Swapping side chains on a minibinder for a bacterial RNA-binding protein

The target, an RNA-binding protein from Burkholderiales (possibly one domain of it): MAELLINHVQDSTSDEDVRGFLMKYGFPSYDRIQRIPGDGSRPAVLLTFDDLSVAALRKLVPRIHEMYWNNHTITALALNEPPRV

The starting design, a 92-residue minibinder: QLPEEFKAKDVLVFASGKNLPLTAEAKNGELYARPRGRPEKRVVSIRLYDNALEFHFEDGSVARFRVVADEAYPDFVRVWDENGAHVILMRR

Predicted structure:
């Protein structure tokens, strides 16, 4: 399981636009997407990939990090592995 | 030990994972949280200790969650509870 945070993804950009964009750049299809709640001051999405390792996700991040997409430069960060239970 | 304090107006809150200890939502610019088994209330501040996260509500009540790990990133802090859920405190 791996998690990807993408900043500057506007609420007007659909979940399916995000999925298609990531798959175009070689990411697997995400299993869950969550929007940052708020007044729109920091539009971002958190994506979960159940069948991807954090190491594999980190290798994909440079393909999209700081890319201009939908009128905004996005930033992407692979989050650390969850602590063991 | 002194907690890190976040005023609700200065932070956005994400909660994710299995068995979430709370949910959070912004409504009309105000932060609301619903701890498991408790009603949704407006949050006024959040305090992060080495081993606990506290949501302080407008009515003076507090929801306190055990923290087993935290992670600092440039624009946010992520905390993990004992059940593998996480909360992200994203600075405005």
């Amino acid at each position: 399981m791996a998690e990807l945070l993408i900043n500057h993804v506007q609420d007007s950009t659909s979940d399916e636009d995000v999925r298609g964009f990531l798959m175009k750049y070689g990411f697997p299809s995400y299993d869950r997407i969550q929007r940052i709640p708020g007044d729109g001051s920091r539009p971002a999405v958190l994506l979960t990939f159940d069948d991807l390792s954090v190491a594999a996700l980190r290798k994909l991040v440079p393909r999209i990090h700081e890319m201009y997409w939908n009128n905004h430069t996005i930033t992407a960060l692979a989050l650390n592995e969850p602590p063991r239970v | 030990q002194l907690p890190e304090e976040f005023k609700a107006k200065d932070v956005l809150v994400f909660a994710s994972g299995k068995n979430l200890p709370l949910t959070a939502e912004a409504k009309n610019g105000e932060l609301y949280a619903r701890p498991r088994g408790r009603p949704e209330k407006r949050v006024v501040s959040i305090r992060l200790y080495d081993n606990a996260l506290e949501f302080h509500f407008e009515d003076g009540s507090v929801a306190r969650f055990r923290v087993v790990a935290d992670e600092a990133y440039p624009d946010f802090v992520r905390v993990w509870d004992e059940n593998g859920a996480h909360v992200i405190l994203m600075r405005r």

The site spanned target strands carrying E3, L5, Q34, I36 and L77, a loop holding G38, D39 and R42, and the stretch from L79 to P83. The binder met it mostly with side chains from its own strands. No experiment backs the structures or binding outcomes here; both are predictions. Each mutant was built on the best design so far, called the parent, and compared with it.

1. The swap L22->F enlarged a residue in binder strand 3 that had no lasting contact with the target. It was predicted to be neutral, and the parent stayed. The ring found no partner either, and although binder F14 lost touch with target P37, that seemed to matter little.

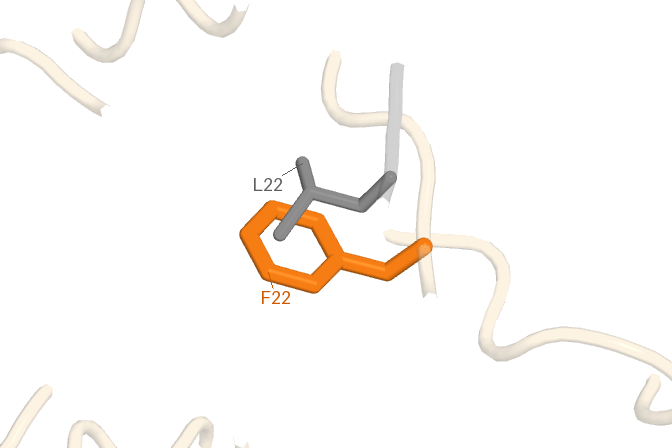
L22->F, with no target residue near enough to draw; in the close-ups the old side chain is gray, the new one orange and the target's residues blue. Throughout, dashed lines are the polar contacts of just the one model drawn; the text follows the consensus of the predictions, so the two can differ.

2. E25->K reversed a charge in the same strand, where the glutamate had also been free of the target. Predicted affinity was essentially unchanged, so the swap was not kept. The lysine made no steady contact, which probably left its charge with little to act on.

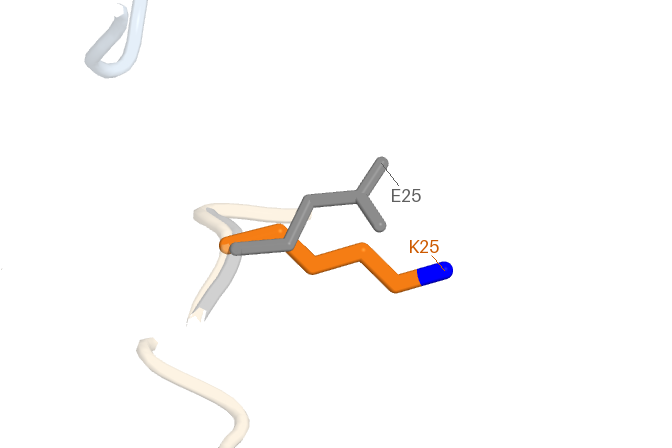
E25->K, with the old binder laid onto the new pose and no target residue close enough to show.

3. W80->R replaced the tryptophan in binder strand 9 that lay against target P82 and P83. The modelled interaction got weaker, and the mutant could not be placed with confidence. Proline rings stack well on aromatic faces, and a flexible, charged arginine was probably a poor substitute.

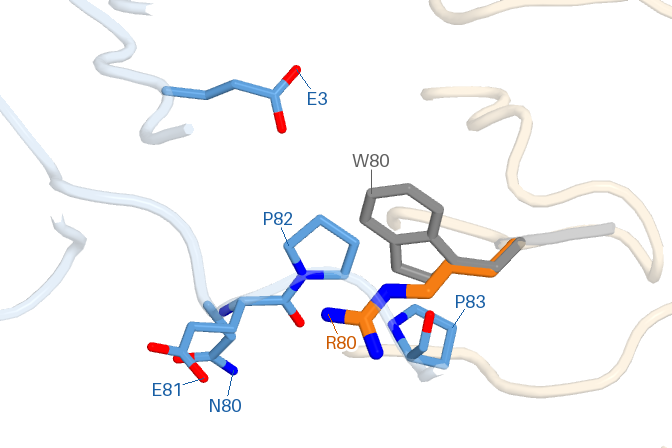
W80->R laid onto the parent's pose, near target E3, N80, E81, P82 and P83.

4. Binder R78, also in strand 9, formed a salt bridge with target E3, rested on L79 and hydrogen-bonded to the backbone of N80. The swap R78->M was predicted to be deleterious, leaving no reliable pose. Methionine keeps a long, greasy chain but offers neither the charge nor the hydrogen-bond donors, a likely reason for the loss.

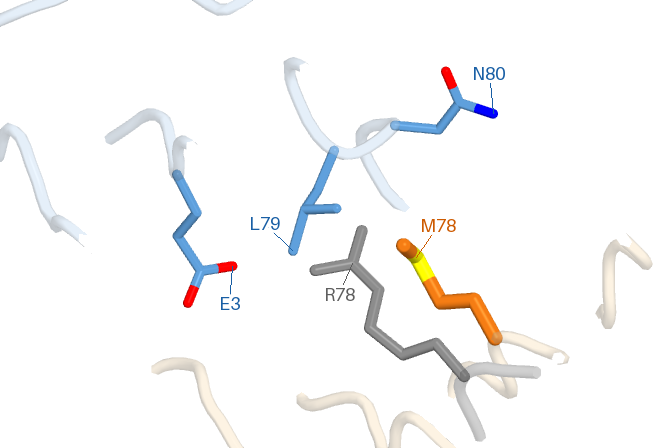
R78->M beside target E3, L79 and N80.

5. M90->V shortened a side chain in binder strand 10 that leaned on target R42. Predicted affinity decreased, and the binding mode became uncertain. Methionine can lie along the hydrocarbon stem of an arginine, whereas valine may have lacked the reach.

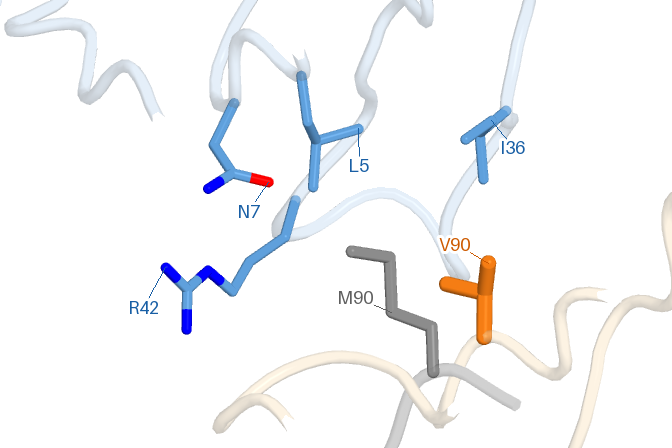
M90->V with target L5, N7, I36 and R42.

6. S16->T added a methyl group to the serine in binder strand 2 that hydrogen-bonded to target Q34. The modelled interaction weakened, with no dependable placement. Since threonine still has a hydroxyl, the extra bulk may have crowded the site or turned that group away.

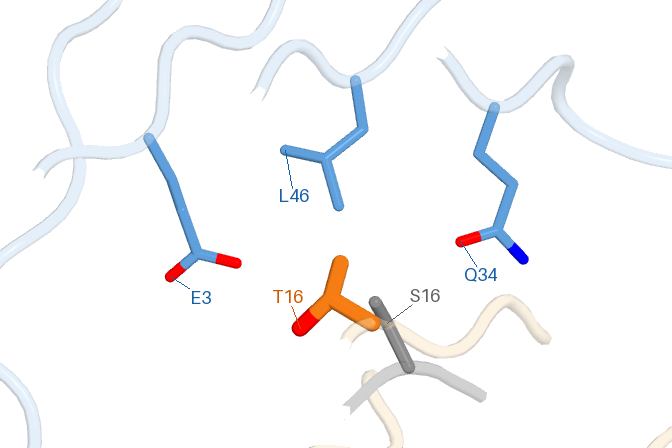
S16->T laid onto the parent's pose, near target E3, Q34 and L46.

7. F76->V trimmed a ring in binder strand 9 that touched target L5, L77 and L79. Predicted affinity increased, and this mutant became the parent. Valine kept L5 and L77 but gave up L79. Elsewhere, binder L12 and A26 both reached target D39, while binder F14 left P37. A smaller hydrophobe well suited to strands may have let the surfaces settle together more comfortably.

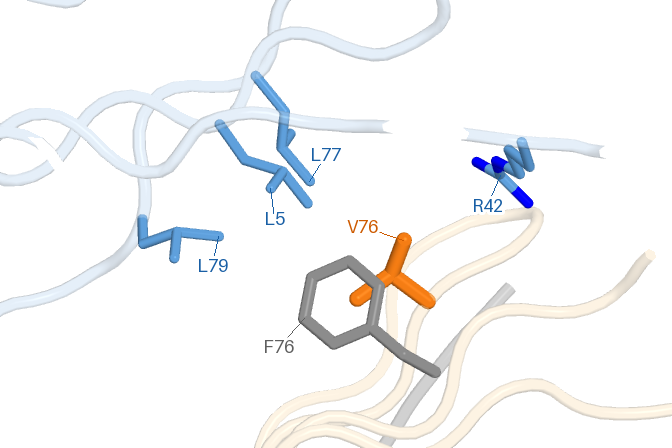
F76->V among target L5, R42, L77 and L79.

8. Binder F14, in strand 2, lay across target Q34 and I36. With F14->Q, predicted affinity decreased sharply and no convincing pose emerged. A polar amide presumably could not cover the hydrophobic I36 as the flat ring had.

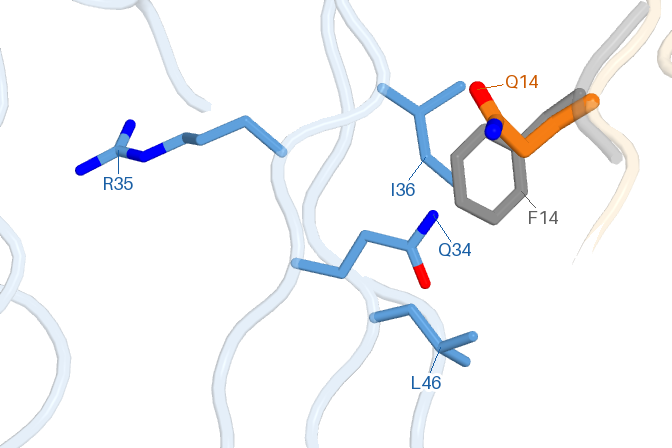
F14->Q facing target Q34, R35, I36 and L46.

9. R78->Y put an aromatic ring in place of the arginine that paired with target E3 and touched L79. This was predicted to be strongly deleterious, and the pose was unresolved. Tyrosine, like methionine, is uncharged, so both results suggested that the salt bridge mattered.

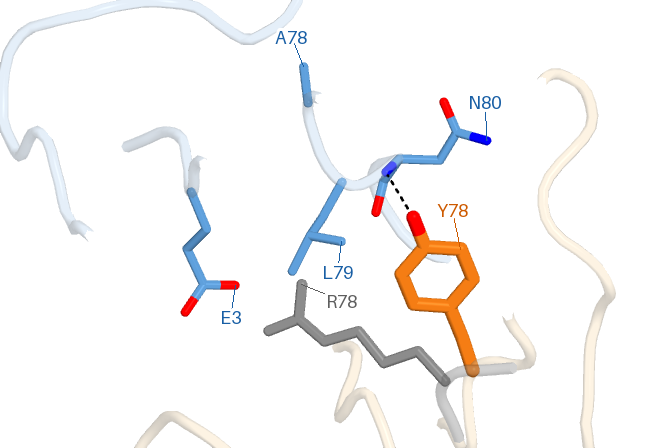
R78->Y with target E3, A78, L79 and N80.

10. L12->V shortened the leucine in binder strand 2 that met target G38, D39 and R42. The modelled interaction got much stronger, giving a new parent. Valine touched only G38. Binder Y73 gained a hydrogen bond to target N80, and binder R92 packed against D39. Meanwhile, binder E71 and D75 lost hydrogen bonds to target N80 and R42 respectively, and binder V76 slipped off target L5. These trades did not clearly explain so large a gain, though valine's beta-branched shape may have steadied the strand.

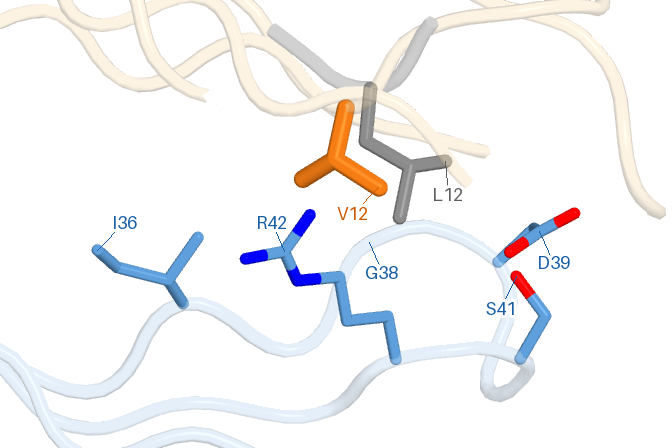
L12->V next to target I36, G38, D39, S41 and R42.

11. Y73->H changed a tyrosine in binder strand 8 that covered target L77 and L79 and hydrogen-bonded to N80. Predicted affinity fell steeply. The pose shifted and histidine held only L77, while binder A26, A69 and E71 came away from target D39, P83 and N80 respectively. In this parent, the shorter ring apparently left the loop around N80 poorly anchored.

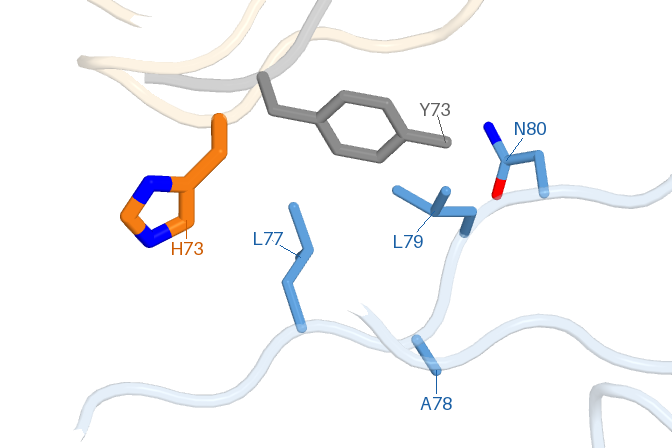
Y73->H against target L77, A78, L79 and N80.

12. S16->F placed a large ring where the serine had bonded to target Q34. The modelled interaction became far weaker, and the binder had no trustworthy position. Phenylalanine cannot make that hydrogen bond and, as with threonine, there may have been too little room.

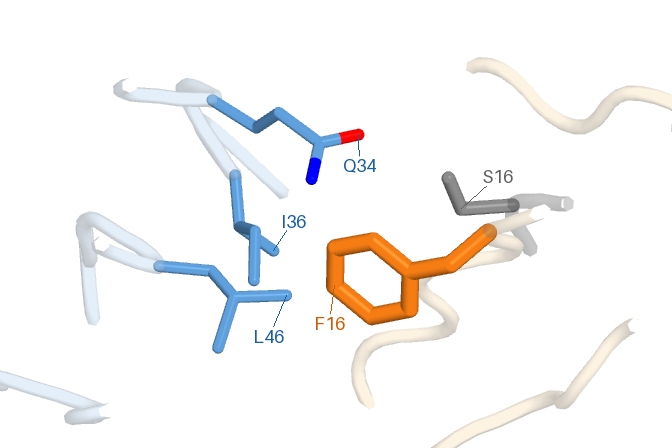
S16->F laid onto the parent's pose, near target Q34, I36 and L46.

13. This mutant combined S16->H, at the partner of target Q34, with W80->V, at the ring resting on target P82 and P83. The pair was predicted to be highly deleterious and yielded no clear pose. Added bulk at 16 and a lost aromatic face at 80 were both plausible causes, but their shares could not be separated.

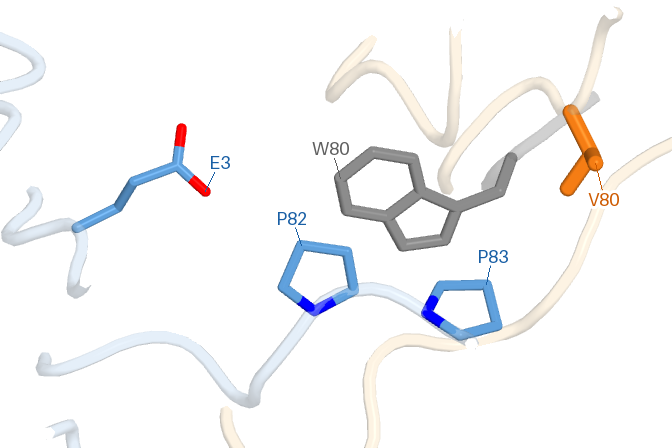
W80->V laid onto the parent's pose, near target E3, P82 and P83.

14. D81->L exchanged an aspartate in binder strand 9, which had no steady target contact, for a hydrophobe. The swap was predicted to be beneficial and was carried forward. Leucine did not engage the target either, but binder V76 regained target L5. The effect was probably indirect, perhaps because leucine suits a strand better than aspartate does.

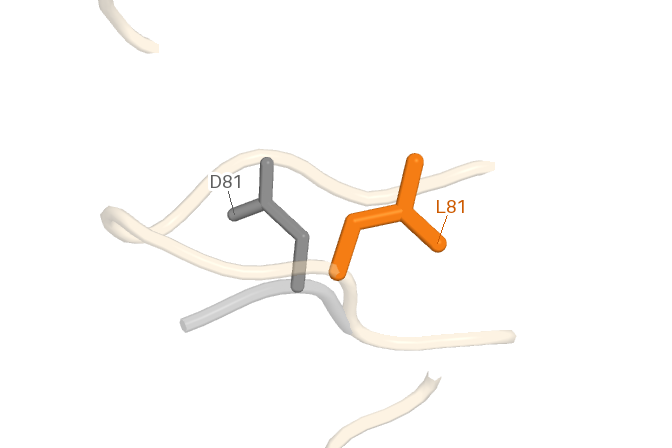
D81->L, with no target residue close enough to draw.

15. A15->P altered the residue between binder F14 and S16, itself without a lasting target contact. Predicted affinity decreased. Proline made no contact of its own, and binder A26 lost target G38 and D39. Lacking a backbone NH, proline may have distorted strand 2 and disturbed its neighbour.

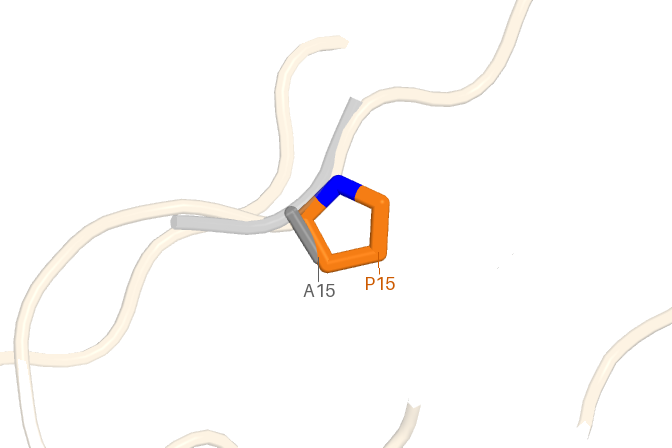
A15->P, with no target residue within drawing range.

16. F14->Y added a hydroxyl to the ring lying on target Q34 and I36. The modelled interaction got weaker, even though tyrosine kept that packing and added a hydrogen bond to Q34. The contacts did not account for the decline. One possibility, consistent with the glutamine result, is that a polar group costs more to bury here than it repays.

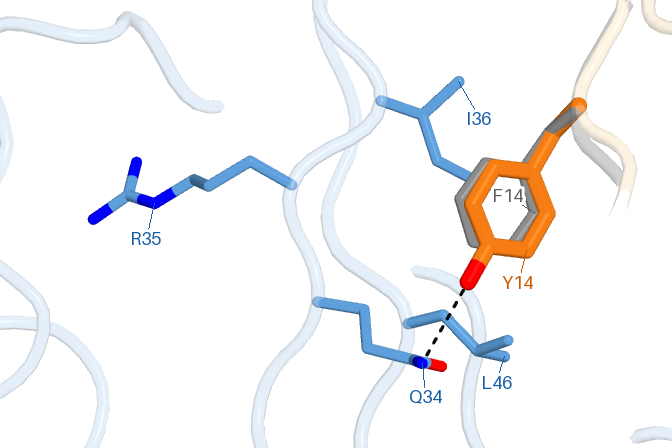
F14->Y facing target Q34, R35, I36 and L46.

17. V12->I lengthened the binder residue touching target G38, and Y73->H replaced the tyrosine that covered target L77 and L79 and bonded to the N80 backbone. Predicted affinity increased, and both swaps were kept. Isoleucine reached R42 as well as G38, while histidine again held only L77. This time binder E71 took up target L79 and the N80 backbone, though binder A26 lost G38. E71 may have compensated for the tyrosine. Y73->H alone had fared badly, but in a parent without L81, and V12->I was never tried alone, so neither swap could take the credit.

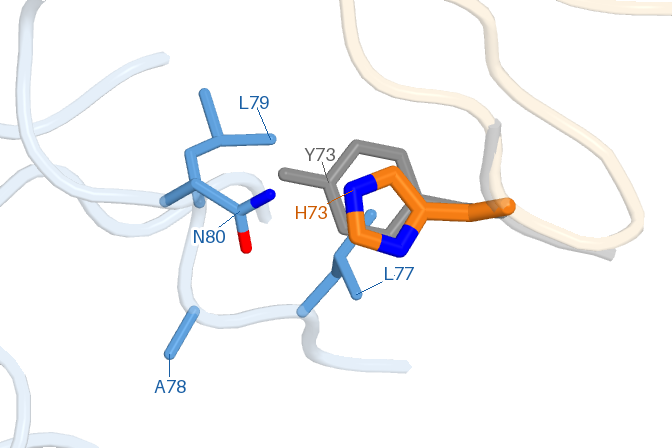
Y73->H, one of this mutant's two swaps, with target L77, A78, L79 and N80.

The last mutant was the best overall, differing from the start by L12->I, Y73->H, F76->V and D81->L. Its predicted binding was far stronger than the starting design's, with a confidently modelled interface.

The final design: QLPEEFKAKDVIVFASGKNLPLTAEAKNGELYARPRGRPEKRVVSIRLYDNALEFHFEDGSVARFRVVADEAHPDVVRVWLENGAHVILMRR

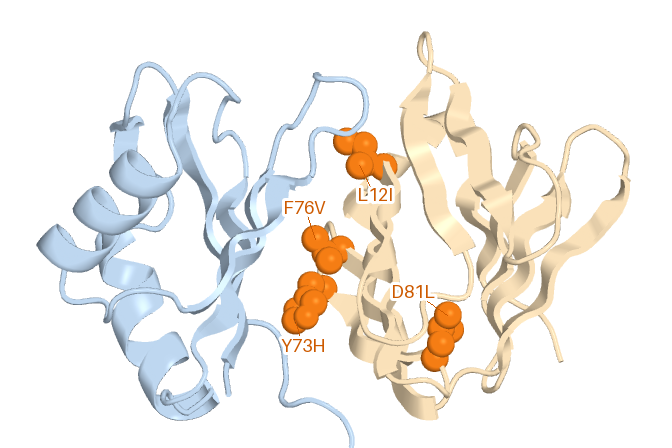
The whole final complex, with the target pale blue, the binder pale orange and the side chains that differ from the start as orange spheres.

For this target, the predictions favored keeping the binder's F14 over target Q34 and I36, a small S16 bonded to Q34, and a positively charged R78 reaching E3. They also favored the broad ring of W80 on target P82 and P83, and the long M90 against R42. Binder D75 and R92 kept their salt bridges to target R42 and D39, though neither was varied.

The preferred changes were compact, beta-branched hydrophobes at binder position 12, beside the target's G38 loop, and at 76, over target L5 and L77, along with leucine at 81, away from the interface. Position 73 depended on context, with histidine tolerated in a design where binder E71 held target L79 and N80. On these predictions, the things to avoid are polar groups at 14, proline at 15, added bulk at 16, an uncharged residue at 78, loss of the ring at 80 and a short side chain at 90.